Researcher: This site on a STAS domain-containing protein from Streptomyces mixes greasy and polar groups across helices, strands and loops. A binder has to cover the greasy parts without leaving the polar ones short of partners.

The target is: MATQLIALTCAVGEGSDMTAFLGGELDLHTSAQVGPGLMQFARLSGPEFTLDLSGLTFCDSSGIDLLLRVHQWCAACGTRLTLAGVPRPVAEPMRVLGADRVLLPSGR

The starting nanobody is: QVQLVESGGGLVQAGGSLRLSCTASGRTLDDYAMAWFRQAPGKEREFLATVDWKDGKKYYMDSVKGRFTISRDKGKNTVYLQMDSLKPEDTAVYYCTAGHEDDPDLEYWGQGTQVTVSS

The two are predicted to dock like this:
Amino acid sequence: MATQLIALTCAVGEGSDMTAFLGGELDLHTSAQVGPGLMQFARLSGPEFTLDLSGLTFCDSSGIDLLLRVHQWCAACGTRLTLAGVPRPVAEPMRVLGADRVLLPSGR
Amino acid sequence: QVQLVESGGGLVQAGGSLRLSCTASGRTLDDYAMAWFRQAPGKEREFLATVDWKDGKKYYMDSVKGRFTISRDKGKNTVYLQMDSLKPEDTAVYYCTAGHEDDPDLEYWGQGTQVTVSS
Repeated sequence: MATQLIALTCAVGEGSDMTAFLGGELDLHTSAQVGPGLMQFARLSGPEFTLDLSGLTFCDSSGIDLLLRVHQWCAACGTRLTLAGVPRPVAEPMRVLGADRVLLPSGR
Repeated sequence: QVQLVESGGGLVQAGGSLRLSCTASGRTLDDYAMAWFRQAPGKEREFLATVDWKDGKKYYMDSVKGRFTISRDKGKNTVYLQMDSLKPEDTAVYYCTAGHEDDPDLEYWGQGTQVTVSS
């Protein structure tokens, strides 16, 4: 698999809670490609939705915007979003943009 | 409240095709995303495909893209899963789901329909 491609997969646990997995590079173009699927996973999940980011090797402001949109939907609708496996290429831009205060609350 | 009833499952030979149907009753689906999942014996439920009821936008998992097609018929209040080039690994109980785009508590599952693919 080319490192410039984005992959979105998922697993469904008990109670219909979903875990989505993103792998590759999350930028303006790839965010547009996977955004609709990621939002559908959030809608179809039970009260807990986990997004595993451990496979991401790059994330820019467009990628962070997508994560914020998913978070915003979850927060508005009472779905508990957990970001798992946040790697440095995602954590650094998240922190620079101030999005870590929103996306990485404790107690999940 | 939405009730979902799946049909169209059965026994089929490898390489064959099946069309699953899921008919909704109880209320309109205008604000729902419809999806198909499956669960093979001893495995977790696997998401397959989804379609937004209102605008028809679709998304497929890579494992079924090119072989499975999701569609909906608003007039019959029904979502379909056309499954082609079936493999023994596709053997599972297939579930239809409805998830409301604004309310996560409005999530419904059908009872499932068995698909068995023999070699």

Modeller: All structures and binding effects here are computed, with none measured. Numbering runs sequentially along each chain rather than following an antibody scheme, and every swap is in the binder.

At the start, the binder's framework meets target V12, M18, F41 and L44, CDR2 lies against target G37 and Q40, and CDR3 reaches target R43 and C77. This design is the current lead until a step beats it.

Researcher: What does A33L do in CDR1?

Modeller: The alanine only grazes target Q40 and L44. With leucine, the design is predicted to bind worse. It has no reliable pose, so the cause is unclear, though the extra bulk may not suit these surroundings.

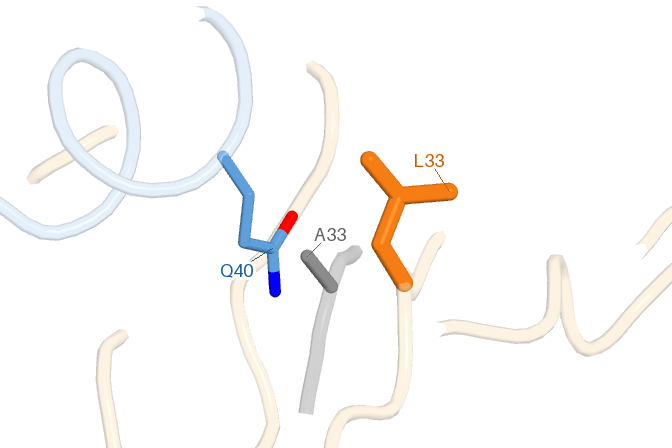
A33L beside target Q40, with the old side chain gray, the new one orange and target residues blue. Throughout, dashed lines are the polar contacts of just the one model drawn; some don't hold up in repeat predictions, and the text doesn't count them.

Researcher: What about E101P in CDR3?

Modeller: E101 rests against target R43. This variant is predicted to bind worse, and its placement is uncertain. Losing a negative charge beside arginine could matter, as could proline's restriction of the backbone.

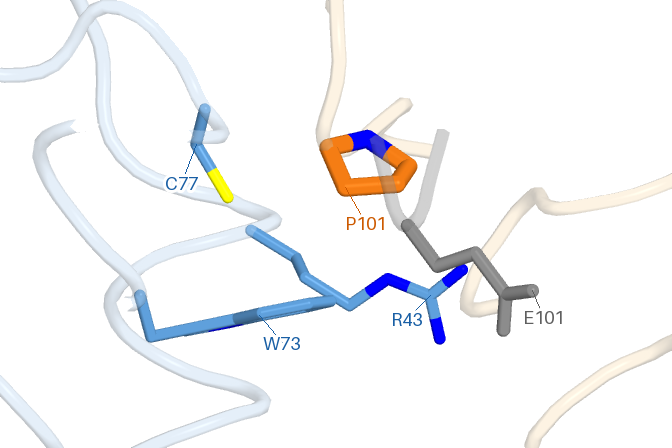
E101P with target R43, W73 and C77.

Researcher: Suppose A33L and E101P come together with E107M.

Modeller: Besides the contacts just described, the binder's E107 in CDR3 brushes target S16, L44, S45 and G46. The trio is predicted to bind worse. No dependable pose emerges, and the methionine's own effect cannot be separated out.

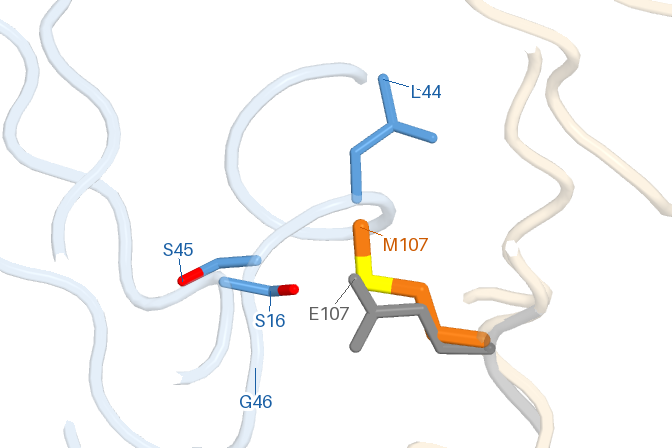
E107M laid onto the earlier design's pose, with target S16, L44, S45 and G46.

Researcher: And E101Q?

Modeller: That turns the glutamate against target R43 into a neutral amide of similar size. Predicted binding is worse, with no settled pose. Since proline also removes the charge, the starting design may benefit from an acid here, although no salt bridge is modelled.

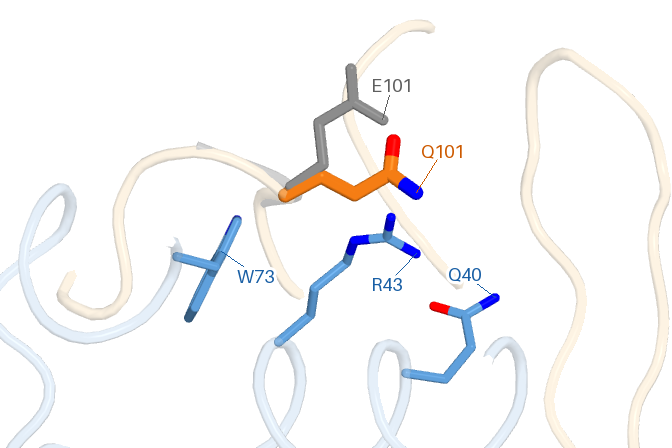
E101Q laid onto the earlier design's pose, with target Q40, R43 and W73.

Researcher: How does H100W fare?

Modeller: This CDR3 histidine makes only glancing contact with target R43. The variant is predicted to bind about as well as the current lead, so it is not kept. Tryptophan stays just as peripheral, which probably explains the tolerance. Elsewhere, binder E107 settles against target S16 and S45, and binder W109 against target V12, with no net benefit.

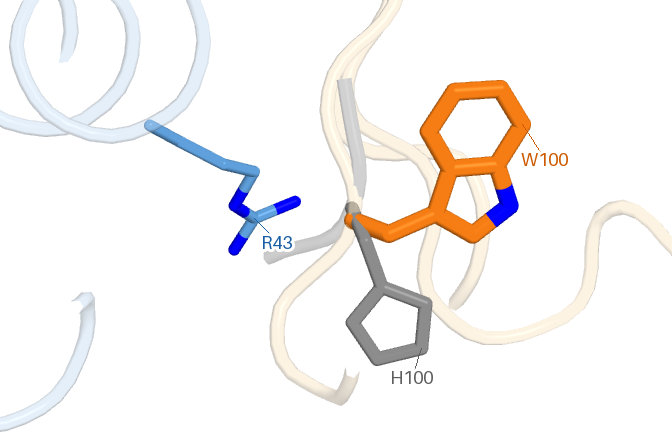
H100W near target R43.

Researcher: What happens with P104I?

Modeller: P104 in CDR3 sits against target C77. With isoleucine, the nanobody is predicted to bind far worse and has no trustworthy pose. Both residues are nonpolar, so the proline ring's hold on the loop's shape may be what is missing.

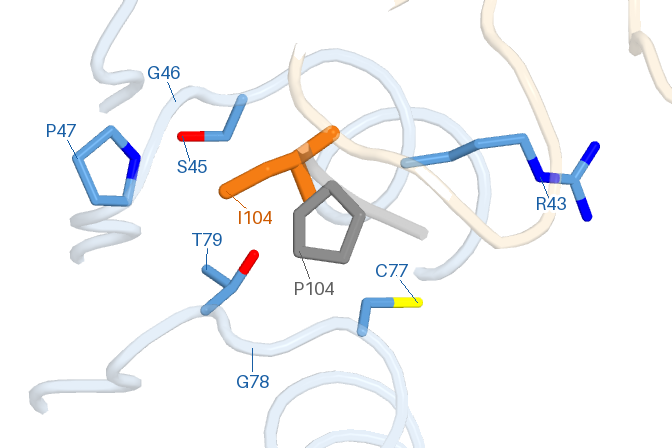
P104I with target R43, S45, G46, P47, C77, G78 and T79.

Researcher: Take T50D, D102L and E107W as one step.

Modeller: T50 in CDR2 contacts target Q40, D102 in CDR3 skims target C77, and E107 lies lightly by target S16 and L44 through G46. Together, the swaps are predicted to bind far worse. The complex is too uncertain to read, and the new charge, the lost charges or the added bulk could each contribute.

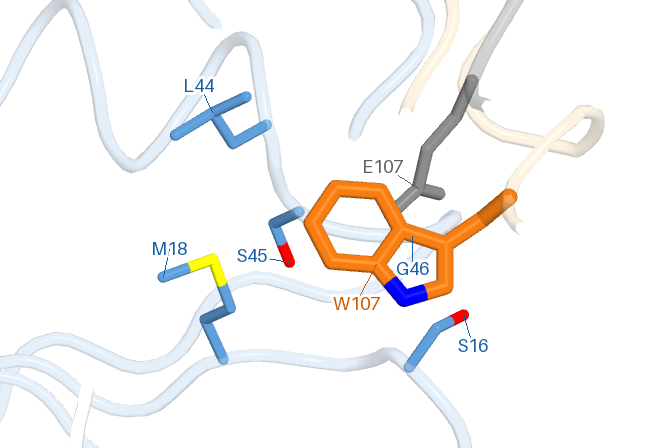
E107W with target S16, M18, L44, S45 and G46.

Researcher: What does the model make of Y59F?

Modeller: This CDR2 tyrosine lies against target G37, where the lack of a side chain lets a ring approach the helix. The phenylalanine version is predicted to bind far worse, with no clear placement. Only the hydroxyl is gone, which suggests it matters, but the modelled contacts don't explain why.

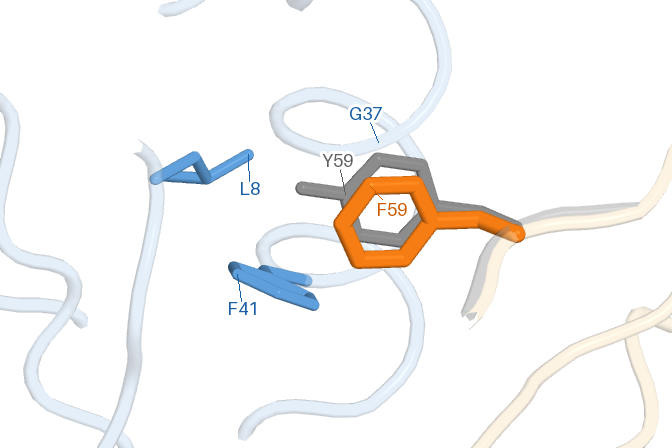
Y59F laid onto the earlier design's pose, with target L8, G37 and F41.

Researcher: And G99F, in CDR3?

Modeller: The glycine is only just within reach of target R43 and L44. Phenylalanine here is predicted to make binding far worse. There is no reliable pose to inspect, but a broad, rigid ring may fit poorly in this spot.

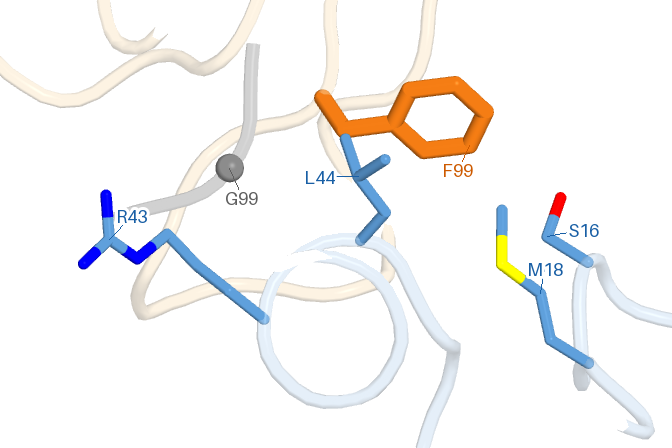
G99F with target S16, M18, R43 and L44.

Researcher: How about P104V?

Modeller: The proline against target C77 gives way to a small branched side chain. This design is predicted to bind far worse and finds no convincing pose. Valine is close to proline in size, which strengthens the inference that backbone shape matters here.

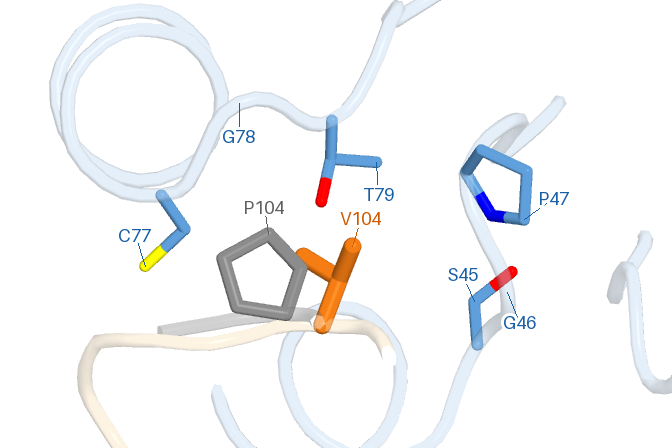
P104V with target S45, G46, P47, C77, G78 and T79.

Researcher: What follows from G99D?

Modeller: An acid replaces the glycine at the edge of target R43 and L44. The variant is predicted to bind far worse, again without a definite pose. A nearby arginine does not guarantee a salt bridge, and the short carboxylate might instead face leucine or backbone oxygens, both poor partners.

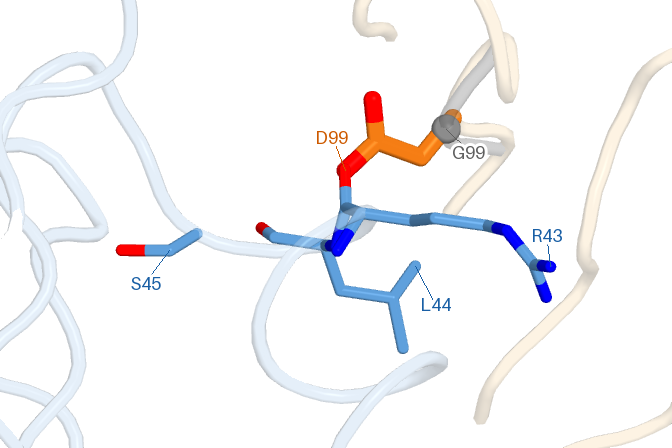
G99D laid onto the earlier design's pose, with target R43, L44 and S45.

Researcher: Consider A33L, G99K and E101P together.

Modeller: In the current lead, A33 grazes target Q40 and L44, G99 grazes target R43 and L44, and E101 leans on target R43. The combination is predicted to bind better, and all three swaps carry forward.

The pose shifts. Binder K99 hydrogen-bonds to the backbone of target R43 and S45 while lying along L44. Binder L33 presses on target R43 and L44, and P101 lightly touches target R43 and C77. Binder E107 and W109 gain contact with target S16 and V12, respectively.

Lysine plausibly suits this helix end because its amine can donate to backbone oxygens while its flexible stem covers leucine. Neither phenylalanine nor aspartate offers that pairing. Still, G99K never appears alone, so the gain belongs to the set, even though its other two members are setbacks individually.

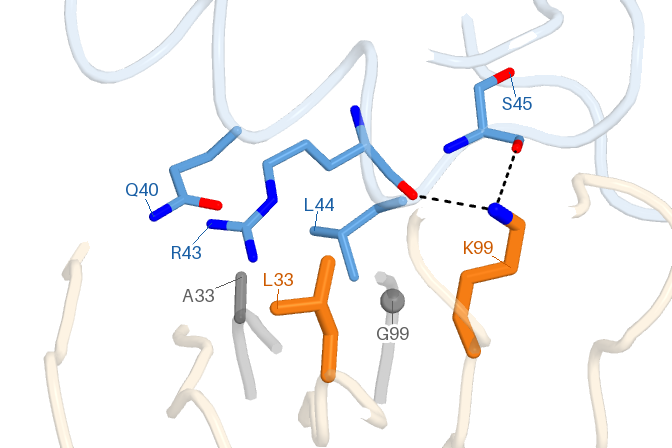
G99K and A33L with target Q40, R43, L44 and S45.

Researcher: Starting from that design, what does Y59N do?

Modeller: The tyrosine now spans target P36, G37 and Q40. With asparagine, the design is predicted to bind far worse, and its position is unresolved. Phenylalanine keeps the ring and asparagine keeps polarity, yet neither suffices, so this spot seems to need the whole tyrosine.

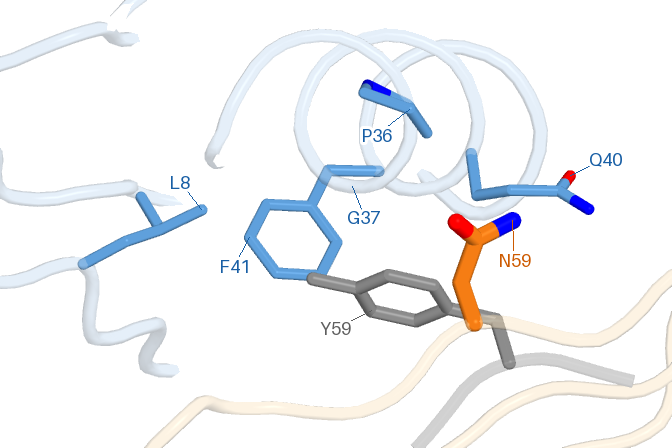
Y59N with target L8, P36, G37, Q40 and F41.

Researcher: And T50W with K99D and P104Y?

Modeller: Binder T50 meets target Q40, K99 holds the backbone of target R43 and S45 and covers L44, and P104 now rests on target G46 and P47. Predicted binding is far worse, with no credible pose. Aspartate cannot donate lysine's hydrogen bonds, but either new ring could also be responsible.

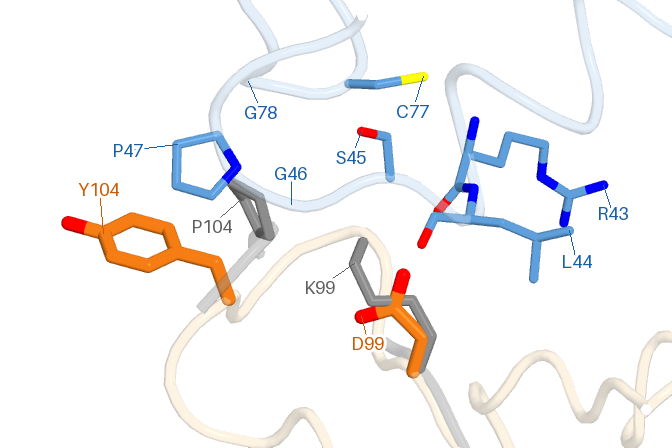
P104Y and K99D laid onto the earlier design's pose, with target R43, L44, S45, G46, P47, C77 and G78.

Researcher: What about L33F?

Modeller: The leucine fits against target R43 and L44. Its replacement is predicted to bind far worse. Phenylalanine keeps the contact with R43 but loses L44, and the salt bridge from binder D52 to target R43 disappears. The flat ring probably fits less well than branched leucine and disturbs the arginine's pairing.

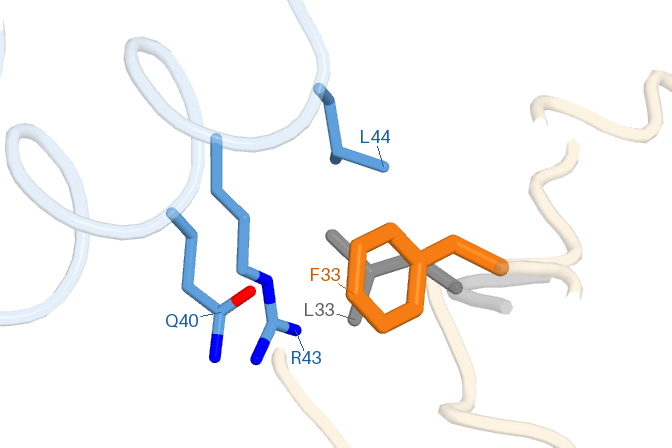
L33F with target Q40, R43 and L44.

Researcher: What does E107M do by itself on the current lead?

Modeller: Here the glutamate both touches and hydrogen-bonds to target S16. The methionine version is predicted to bind far better and becomes the current lead.

M107 stays against S16 without the hydrogen bond. Binder A35 gains contact with target L44 and P101 with target R43, while binder F47 loses contact with target M18. A flexible, uncharged side chain may be cheaper to bury than glutamate, letting its neighbours settle closer. The earlier trio containing E107M has glycine at binder position 99, so the benefit appears to depend on the surroundings.

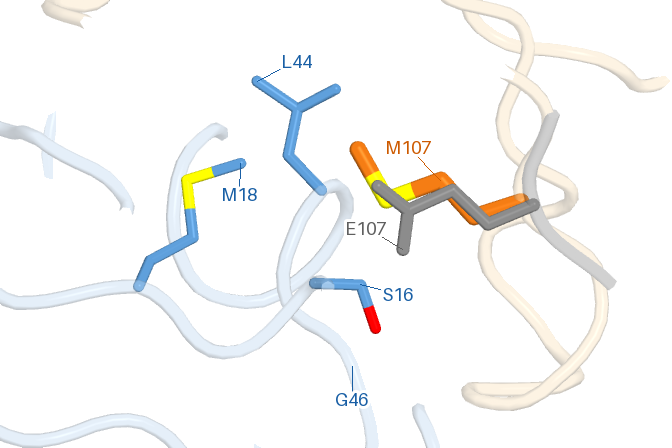
E107M with target S16, M18, L44 and G46.

Researcher: How do K54D, K58T and D105Y fare together?

Modeller: The two CDR2 lysines have no lasting contact with the target, and D105 in CDR3 just reaches target P47. The design is predicted to bind about the same, so the current lead stands.

D54 and T58 also stay clear, while Y105 lies against target P47. Binder T50 trades packing on target Q40 for a hydrogen bond to it, and binder W109 gains one to target S16. These contacts bring no evident net gain, and the individual effects remain unknown.

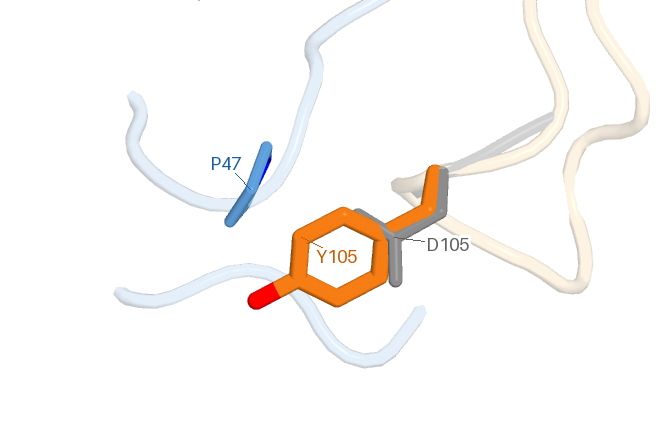
D105Y beside target P47.

Researcher: Which design comes out best overall?

Modeller: The one carrying A33L, G99K, E101P and E107M. It is predicted to bind far better than the start, with a confidently modelled interface.

Its sequence is: QVQLVESGGGLVQAGGSLRLSCTASGRTLDDYLMAWFRQAPGKEREFLATVDWKDGKKYYMDSVKGRFTISRDKGKNTVYLQMDSLKPEDTAVYYCTAKHPDDPDLMYWGQGTQVTVSS

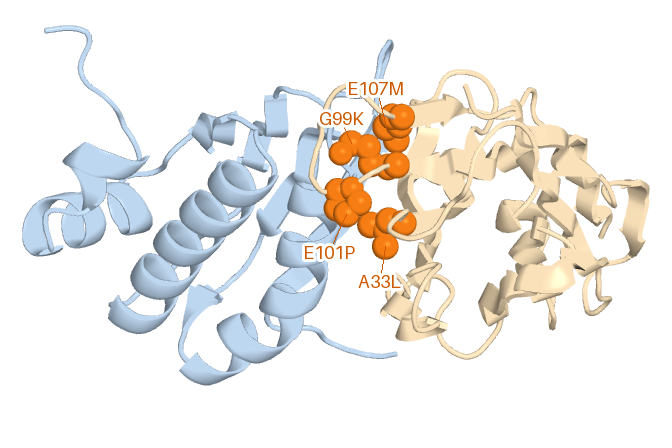
The whole final complex, with the target pale blue, the binder pale orange and side chains that differ from the start as orange spheres.

Researcher: So what does this target want from a binder?

Modeller: The predictions favor a close fit around target R43 and L44. That means leucine at binder position 33, lysine at 99 to reach the target backbone, and D52 to pair with the arginine. Proline at 101 belongs with that set, and in that setting methionine is preferred to glutamate at 107, against target S16.

They also favor keeping binder Y59 on the helix at target P36, G37 and Q40, and binder P104 against target G46, P47 and G78. Binder T50 contacts target Q40, and the framework supplies a largely hydrophobic base. Binder F37, F47, M61 and W109 between them cover target C10, V12, M18, F41 and L44, while binder R45 and F47 make backbone hydrogen bonds to target V12 and C10.

The predictions argue against phenylalanine at binder position 33, phenylalanine or aspartate at 99, and the replacements tried for Y59 and P104. They also warn against judging a swap apart from its neighbours, since the same side chain can hurt in one design and help in another.